Design review of a minibinder against dynein axonemal light chain 1

The target, dynein axonemal light chain 1: MAKATTITEAIKNWKEKTGQKALEVTLSFQTPPIQKMDNSLSILEKCEKLSLSTNLIEKIAGLSGLKHLKILALGRNQIKNLSGLENVSETLKELWISYNLIEKLKGVSVLKNLRVLYFAHNLELPKLEDLLFVGNPLYDSMEEAMWRIEASRRLPNLTKLDGDPIIREQM

The starting design, a 70-residue minibinder: RRLSVADLAKLYVKNPDEFAEIIQKNLRKKGITNNQEIHRILFQVGKGLKEGKSTFKELGLSKYFKAIEV

Co-folded model of the target and the binder:
């Protein structure tokens, strides 16, 4: 397996193209891919939008120094759960985390200010361990509907999920 | 819209993230969904483009698809 690019190396590659004080930082598609997030990210003190998409990250970490982070893109990685977002829970408005390995929403509620979530193409647990009709075309649509209901319930400020608006009745 | 190898070469240089997005979507349509494999293919294609390879076969893409759709 090829040696992974570290966060420090990715930042160096990025800084040789842009300034250190940028509000938007892109560390996507490193070759070789990033496998670990760590506190080296903390040098990005003013960063409001960070992309780490298209790497091979397995765990979210190292975000404690990103005090202004509003948008985090982690799509196309190998992330298995949502732990590690606690330190940005007050500022984060958008999370783009499609095409990962997340099976459960555990921990998502910490992101109470989240407005936009891209979560499509993660692992889904079989809803119906006792499903009587294997291959039922309604199974996929039921899983999607349940997913949207559950995400909407856990994220009361969410306005968009996977590109589609969340419609809430005022009760 | 279909992209030629020449289009891919320009895209790889100009916008590698968009390059990765387009290729991974096409690979997933063909059932390749493992991100480790997808990244391996992306690296192989990028390397071939840097070396001046000019066909899908030379880039190792012809075994997956005949054309890349946007």
């Amino acid at each position: 397996m090829a040696k992974a690019t570290t966060i420090t190396e990715a930042i160096k590659n990025w800084k040789e193209k842009t300034g250190q004080k940028a509000l938007e930082v892109t560390l996507s598609f490193q070759t070789p891919p990033i496998q670990k997030m760590d506190n080296s990210l903390s040098i990005l003190e003013k960063c409001e939008k960070l992309s780490l998409s298209t790497n091979l990250i397995e765990k979210i970490a190292g975000l404690s120094g990103l005090k202004h982070l509003k948008i985090l893109a982690l799509g196309r990685n190998q992330i298995k759960n949502l732990s590690g977002l606690e330190n940005v829970s007050e500022t984060l408005k958008e999370l783009w985390i499609s095409y990962n390995l997340i099976e459960k929403l555990k921990g998502v509620s910490v992101l109470k200010n989240l407005r936009v979530l891209y979560f499509a193409h993660n692992l889904e647990l079989p809803k119906l361990e006792d499903l009587l009709f294997v291959g039922n075309p309604l199974y996929d649509s039921m899983e999607e509907a349940m997913w949207r209901i559950e995400a909407s319930r856990r994220l009361p400020n969410l306005t968009k999920l996977d590109g589609d608006p969340i419609i809430r009745e005022q009760m | 819209r279909r992209l030629s190898v020449a289009d891919l070469a320009k895209l790889y240089v100009k916008n590698p993230d968009e390059f990765a997005e387009i290729i991974q979507k096409n690979l997933r349509k063909k059932g390749i969904t493992n991100n480790q494999e997808i990244h391996r293919i992306l690296f192989q294609v990028g390397k071939g483009l840097k070396e001046g390879k000019s066909t899908f076969k030379e880039l190792g893409l012809s075994k997956y698809f005949k054309a890349i759709e946007v």

The site consists mostly of target loops. Binder helices 2 and 3 surround target Phe29 and extend past target Arg76 to Tyr99, a surface that mixes nonpolar side chains with charge and exposed backbone. All structures and binding outcomes here come from computation, and none has been measured.

1. The first variant changes Gln36 to Ile and His39 to Ile in binder helix 3. Gln36 only grazes target Leu56 and Gln78, while His39 rests against target Phe29 and Pro33 and hydrogen-bonds to the Gln30 backbone. The pair is predicted to strengthen binding, and this variant becomes the parent sequence. Ile36 meets target Leu101 and Ile39 meets target Leu56. Matching nonpolar side chains to these leucines probably helps, though neither replacement can take sole credit.

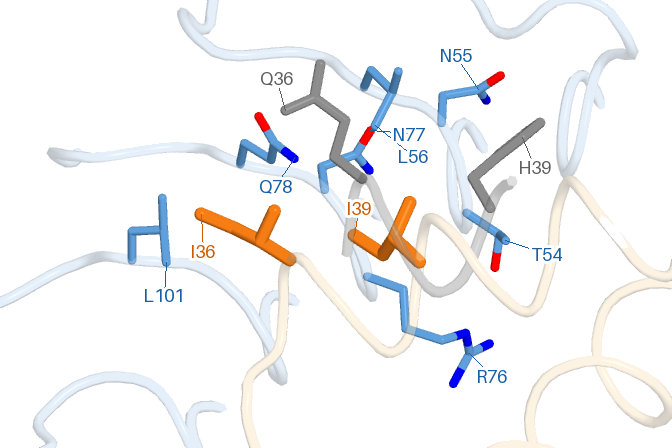
Gln36 to Ile and His39 to Ile near target Leu56, Gln78 and Leu101, with old side chains gray, new ones orange and target residues blue. Only one of the repeated predictions is pictured each time, with dashes for its possible hydrogen bonds; the text counts only contacts that most of the models share.

2. Ile39 to Leu alters the binder side chain now lying against target Leu56. Predicted affinity is higher, and the replacement is kept. Leu39 retains that contact and also reaches target Arg76 and Asn77. Since the two residues are isomers, the gain likely comes from shape: leucine branches farther from the backbone.

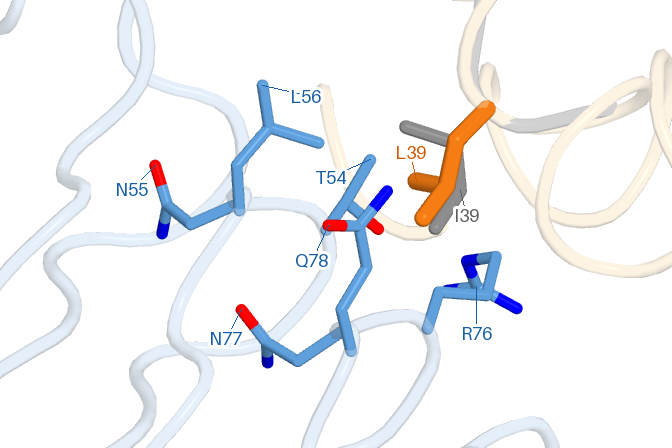
Ile39 to Leu beside target Leu56, Arg76 and Asn77.

3. Lys14 to Glu reverses a charge in binder helix 1, where the lysine has no lasting contact with the target. The variant scores level with the parent sequence and is not adopted. Glu14 finds no regular partner either, which may be why its charge matters little.

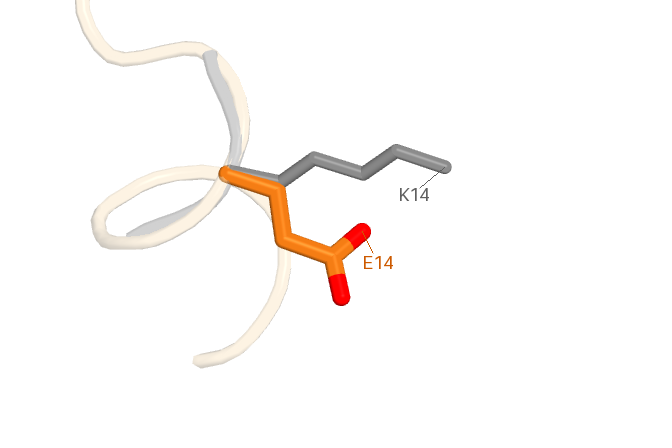
Lys14 to Glu, with no target residue near enough to draw.

4. In binder helix 2, Gln24 to Glu replaces an amide that hydrogen-bonds to target Arg76 and lies against both Arg76 and Tyr99. The modelled interface deteriorates, so Gln24 stays. Glu24 keeps both neighbors and forms a salt bridge with the arginine, but binder Arg28 loses its hydrogen bond and packing with target His121. That loss, or the cost of partly burying a charge, may outweigh the bridge.

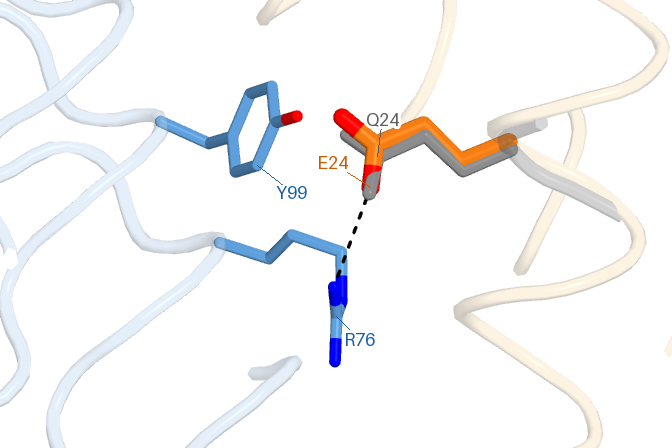
Gln24 to Glu beside target Arg76 and Tyr99.

5. This variant combines Pro16 to Tyr in helix 2 with Lys47 to Ser in helix 3. Pro16 sits against target Phe29, and Lys47 just brushes target Thr31. It scores far below the parent sequence and is dropped. Tyr16 touches target Ser28 and Phe29, and Ser47 still skims Thr31, so the contacts do not explain the large fall. A bulky ring in place of a compact proline could strain the fit, but the replacements are not separated.

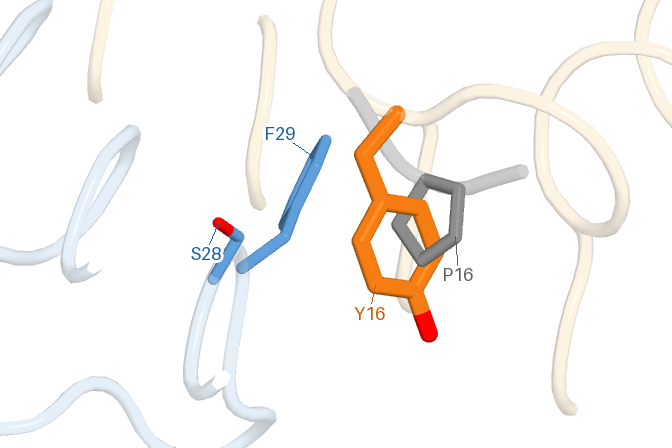
Pro16 to Tyr next to target Ser28 and Phe29.

6. Phe19 to Leu and Gln24 to Val both fall in binder helix 2, where Phe19 contacts target Phe29 and Gln24 engages target Arg76 and Tyr99. Together they are predicted to stabilize the complex, and both enter the parent sequence. Leu19 stays on Phe29, while Val24 keeps only Tyr99. Elsewhere, binder Asp17 gains a salt bridge with target Arg76, binder Tyr12 a hydrogen bond to the target Phe29 backbone, and binder Leu39 a contact with target Gln78. The smaller side chains may jointly let their neighbors settle closer.

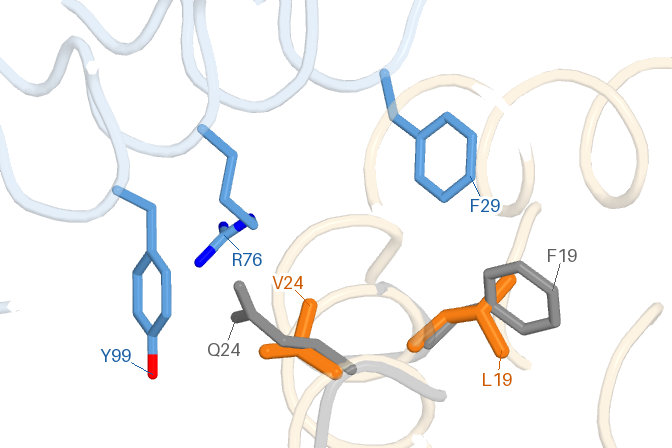
Phe19 to Leu and Gln24 to Val with target Phe29, Arg76 and Tyr99.

7. Helix 3 receives Ile36 to Gln and Gly46 to Ala. Ile36 leans on target Leu101, and Gly46 has only glancing contact with target Phe29 and Thr31. Predicted affinity is essentially unchanged, and neither is retained. Gln36 still meets Leu101 and hydrogen-bonds to target Gln78, while Ala46 rests on Phe29. Position 36 apparently accepts a polar side chain, unless the two effects cancel.

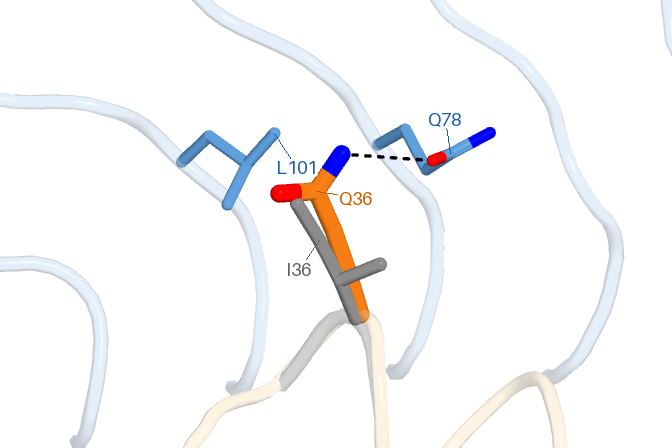
Ile36 to Gln near target Gln78 and Leu101.

8. Val13 to Asn changes a helix 1 residue that makes a backbone hydrogen bond with target Lys17. The variant scores about the same, and Val13 remains. Asn13 has no persistent target contact, suggesting that this bond contributes little.

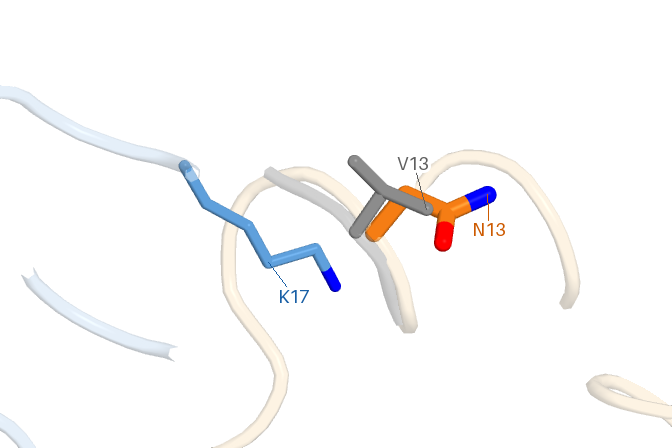
Val13 to Asn near target Lys17.

9. Phe43 to Asn is paired with Lys47 to Gln in helix 3. Phe43 spans target Phe29, Pro33, Thr54, Asn55 and Leu56, whereas Lys47 hardly reaches target Thr31. The modelled interface is neither better nor worse, leaving the parent sequence in place. Asn43 only grazes Pro33 and Leu56, but Gln47 settles against Thr31, and binder Leu39 and Leu42 pick up target Thr54. These gains may offset the missing ring.

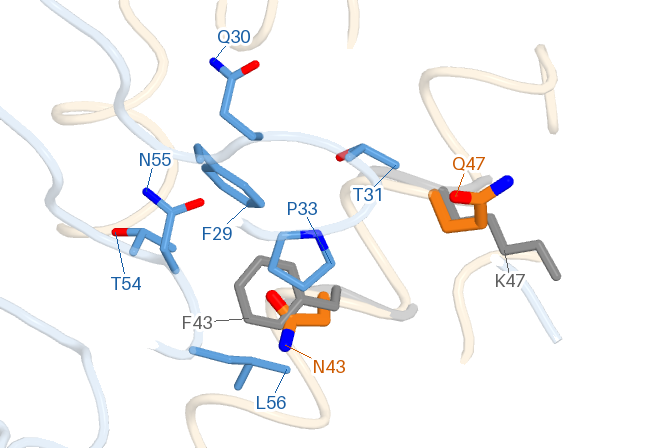
Phe43 to Asn and Lys47 to Gln with target Phe29, Thr31, Pro33 and Leu56.

10. Asp17 to Tyr and Ala20 to Asp lie about a turn apart on binder helix 2. Asp17 hydrogen-bonds to target Ser28 and pairs with target Arg76, while Ala20 nestles among target Phe29, Thr54 and Arg76. The combination is predicted to weaken binding severely and is discarded. The variant cannot be placed reliably on the target, so its contacts are unknown. Removing a salt bridge and forcing a charge into a snug space are both plausible causes.

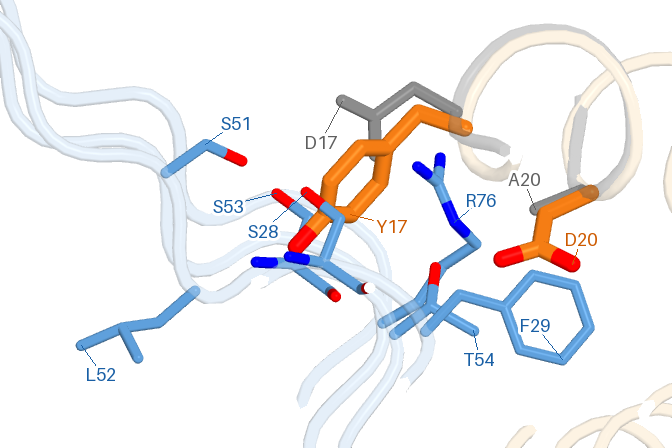
Asp17 to Tyr and Ala20 to Asp, laid onto the parent's pose, near target Ser28, Phe29, Thr54 and Arg76.

11. Pro16 to Val and Phe43 to Met replace two binder residues touching target Phe29, with Phe43 also covering target Pro33 and Thr54 through Leu56. Predicted binding holds steady, and the parent sequence stands. Val16 contacts target Ser28 and Phe29, and Met43 keeps the ring's partners except Asn55, although binder Tyr12 loses its hold on Phe29. Moderately sized nonpolar residues seem to be adequate substitutes here.

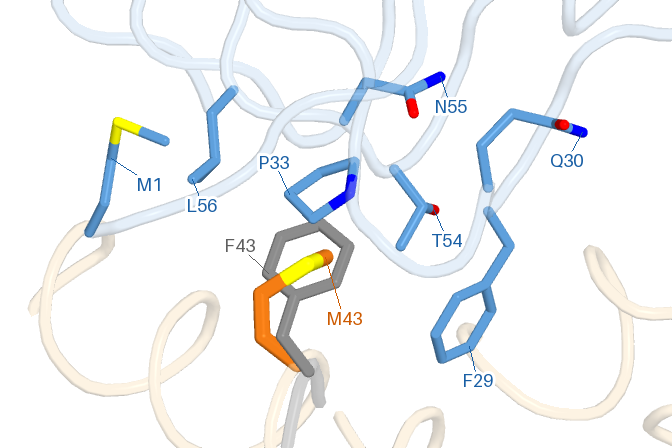
Phe43 to Met among target Phe29, Pro33, Thr54 and Leu56.

12. Ile32 to Val shortens a binder loop residue with no consistent target partner. The variant scores on a par with the parent sequence and is set aside. Val32 likewise makes no sustained contact, the likely reason for the flat result, although binder Asp17 gains a hydrogen bond to target Ser51 and binder Leu42 reaches target Thr54.

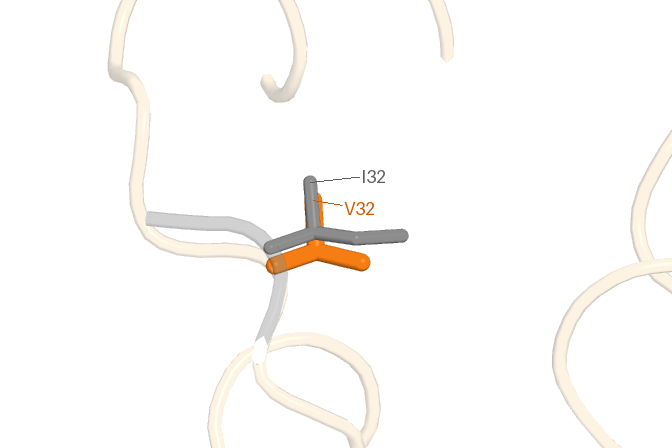
Ile32 to Val, with no target residue within drawing range.

13. Tyr12 to Trp accompanies Asp17 to Gln. Tyr12, in binder helix 1, lies against target Phe29 and hydrogen-bonds to its backbone and to target Thr31, while Asp17 links to target Ser28 and Arg76. Predicted affinity is lower, and both are rejected. Trp12 touches Phe29 without either hydrogen bond. Gln17 contacts Ser28 and hydrogen-bonds to target Ser53 but cannot form a salt bridge. The missing hydroxyl, the missing charge or both may be responsible.

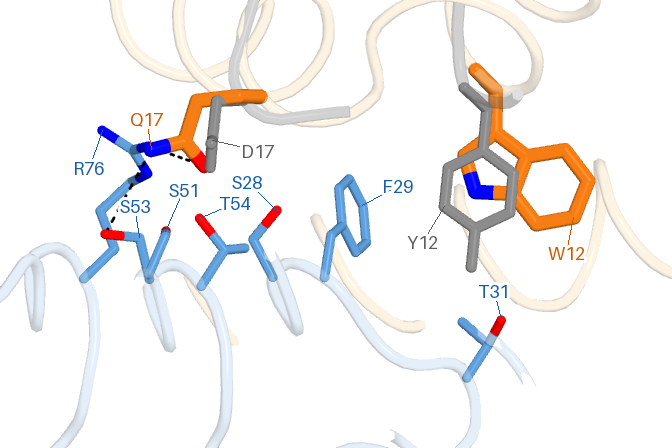
Tyr12 to Trp and Asp17 to Gln with target Ser28, Phe29, Thr31, Ser53 and Arg76.

14. Asn35 to Asp alters a helix 3 residue that rests on target Tyr99 and hydrogen-bonds to the target backbone at Asn100 and His121. The replacement is predicted to destabilize the complex and is not kept. Asp35 retains only Tyr99, probably because a carboxylate cannot donate hydrogen bonds as an amide does. Binder Asp17 and Ala20 also lose target Arg76, and binder Val24 loses Tyr99. New contacts from binder Asp17 to target Ser51 and binder Lys47 to target Thr31 apparently do not compensate.

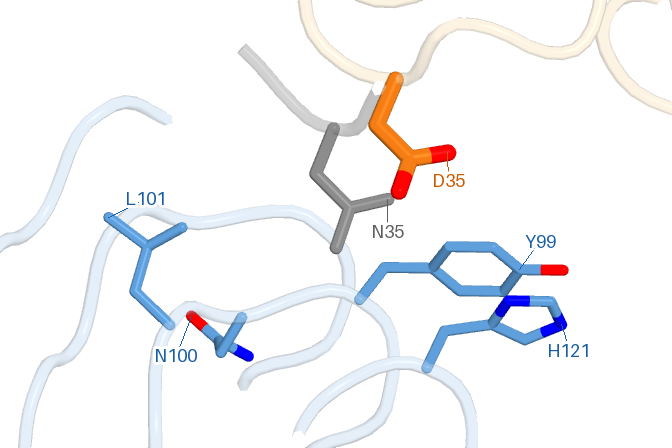
Asn35 to Asp beside target Tyr99, Asn100 and His121.

15. Ala20 to Trp enlarges the helix 2 side chain tucked against target Phe29, Thr54 and Arg76. The variant scores below the parent sequence, so Ala20 stays. Trp20 touches the same residues and binder Lys50 gains a hydrogen bond to target Thr31, but binder Tyr12 loses its hydrogen bonds and binder Pro16 leaves Phe29. The large ring probably pushes this part of the binder away.

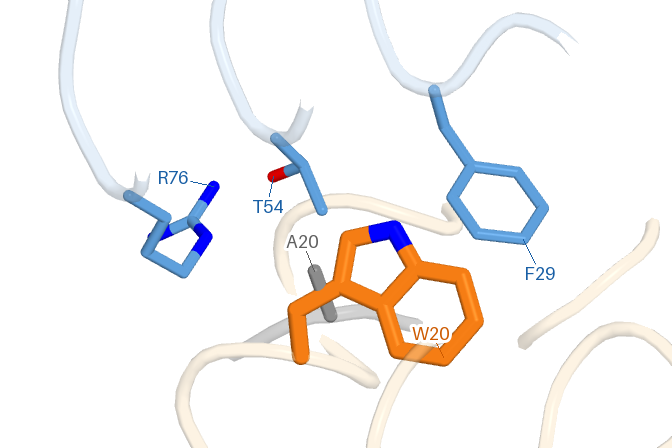
Ala20 to Trp against target Phe29, Thr54 and Arg76.

The best design overall is variant 6, carrying Phe19 to Leu, Gln24 to Val, Gln36 to Ile and His39 to Leu. It scores far above the start, and its interface is predicted with confidence.

Its sequence: RRLSVADLAKLYVKNPDELAEIIVKNLRKKGITNNIEILRILFQVGKGLKEGKSTFKELGLSKYFKAIEV

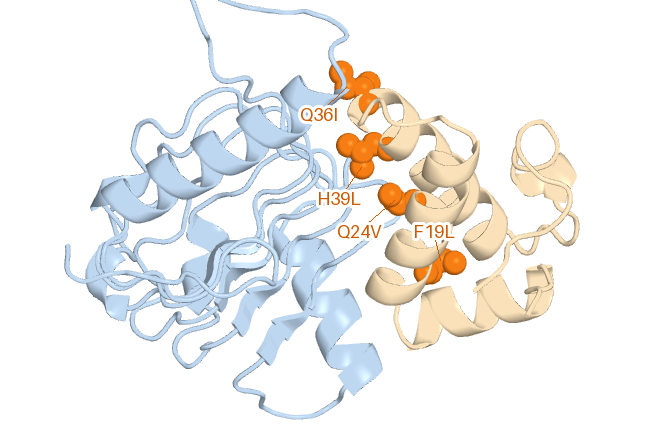
The final complex, with the target pale blue, the binder pale orange and side chains that differ from the start as orange spheres.

The predictions favor a close nonpolar fit around target Phe29, supplied by binder Tyr12, Pro16, Leu19, Ala20 and Leu42. Binder Phe43 joins them but appears replaceable. Leucine is preferred to isoleucine at binder position 39, against target Leu56, Arg76 and Asn77, and this is the only gain traced to a single replacement. Binder Val24, introduced together with Leu19, suits target Tyr99, while position 36 seems able to meet target Leu101 with either isoleucine or glutamine.

Among the binder's polar groups, the predictions favor an amide at position 35 for the target backbone. On paired evidence only, they also favor tyrosine at 12 and an acid at 17 facing target Arg76. They disfavor an acid at 24 or 35 and tryptophan at 20, and, less certainly, a charge at 20 or a bulky ring at 16.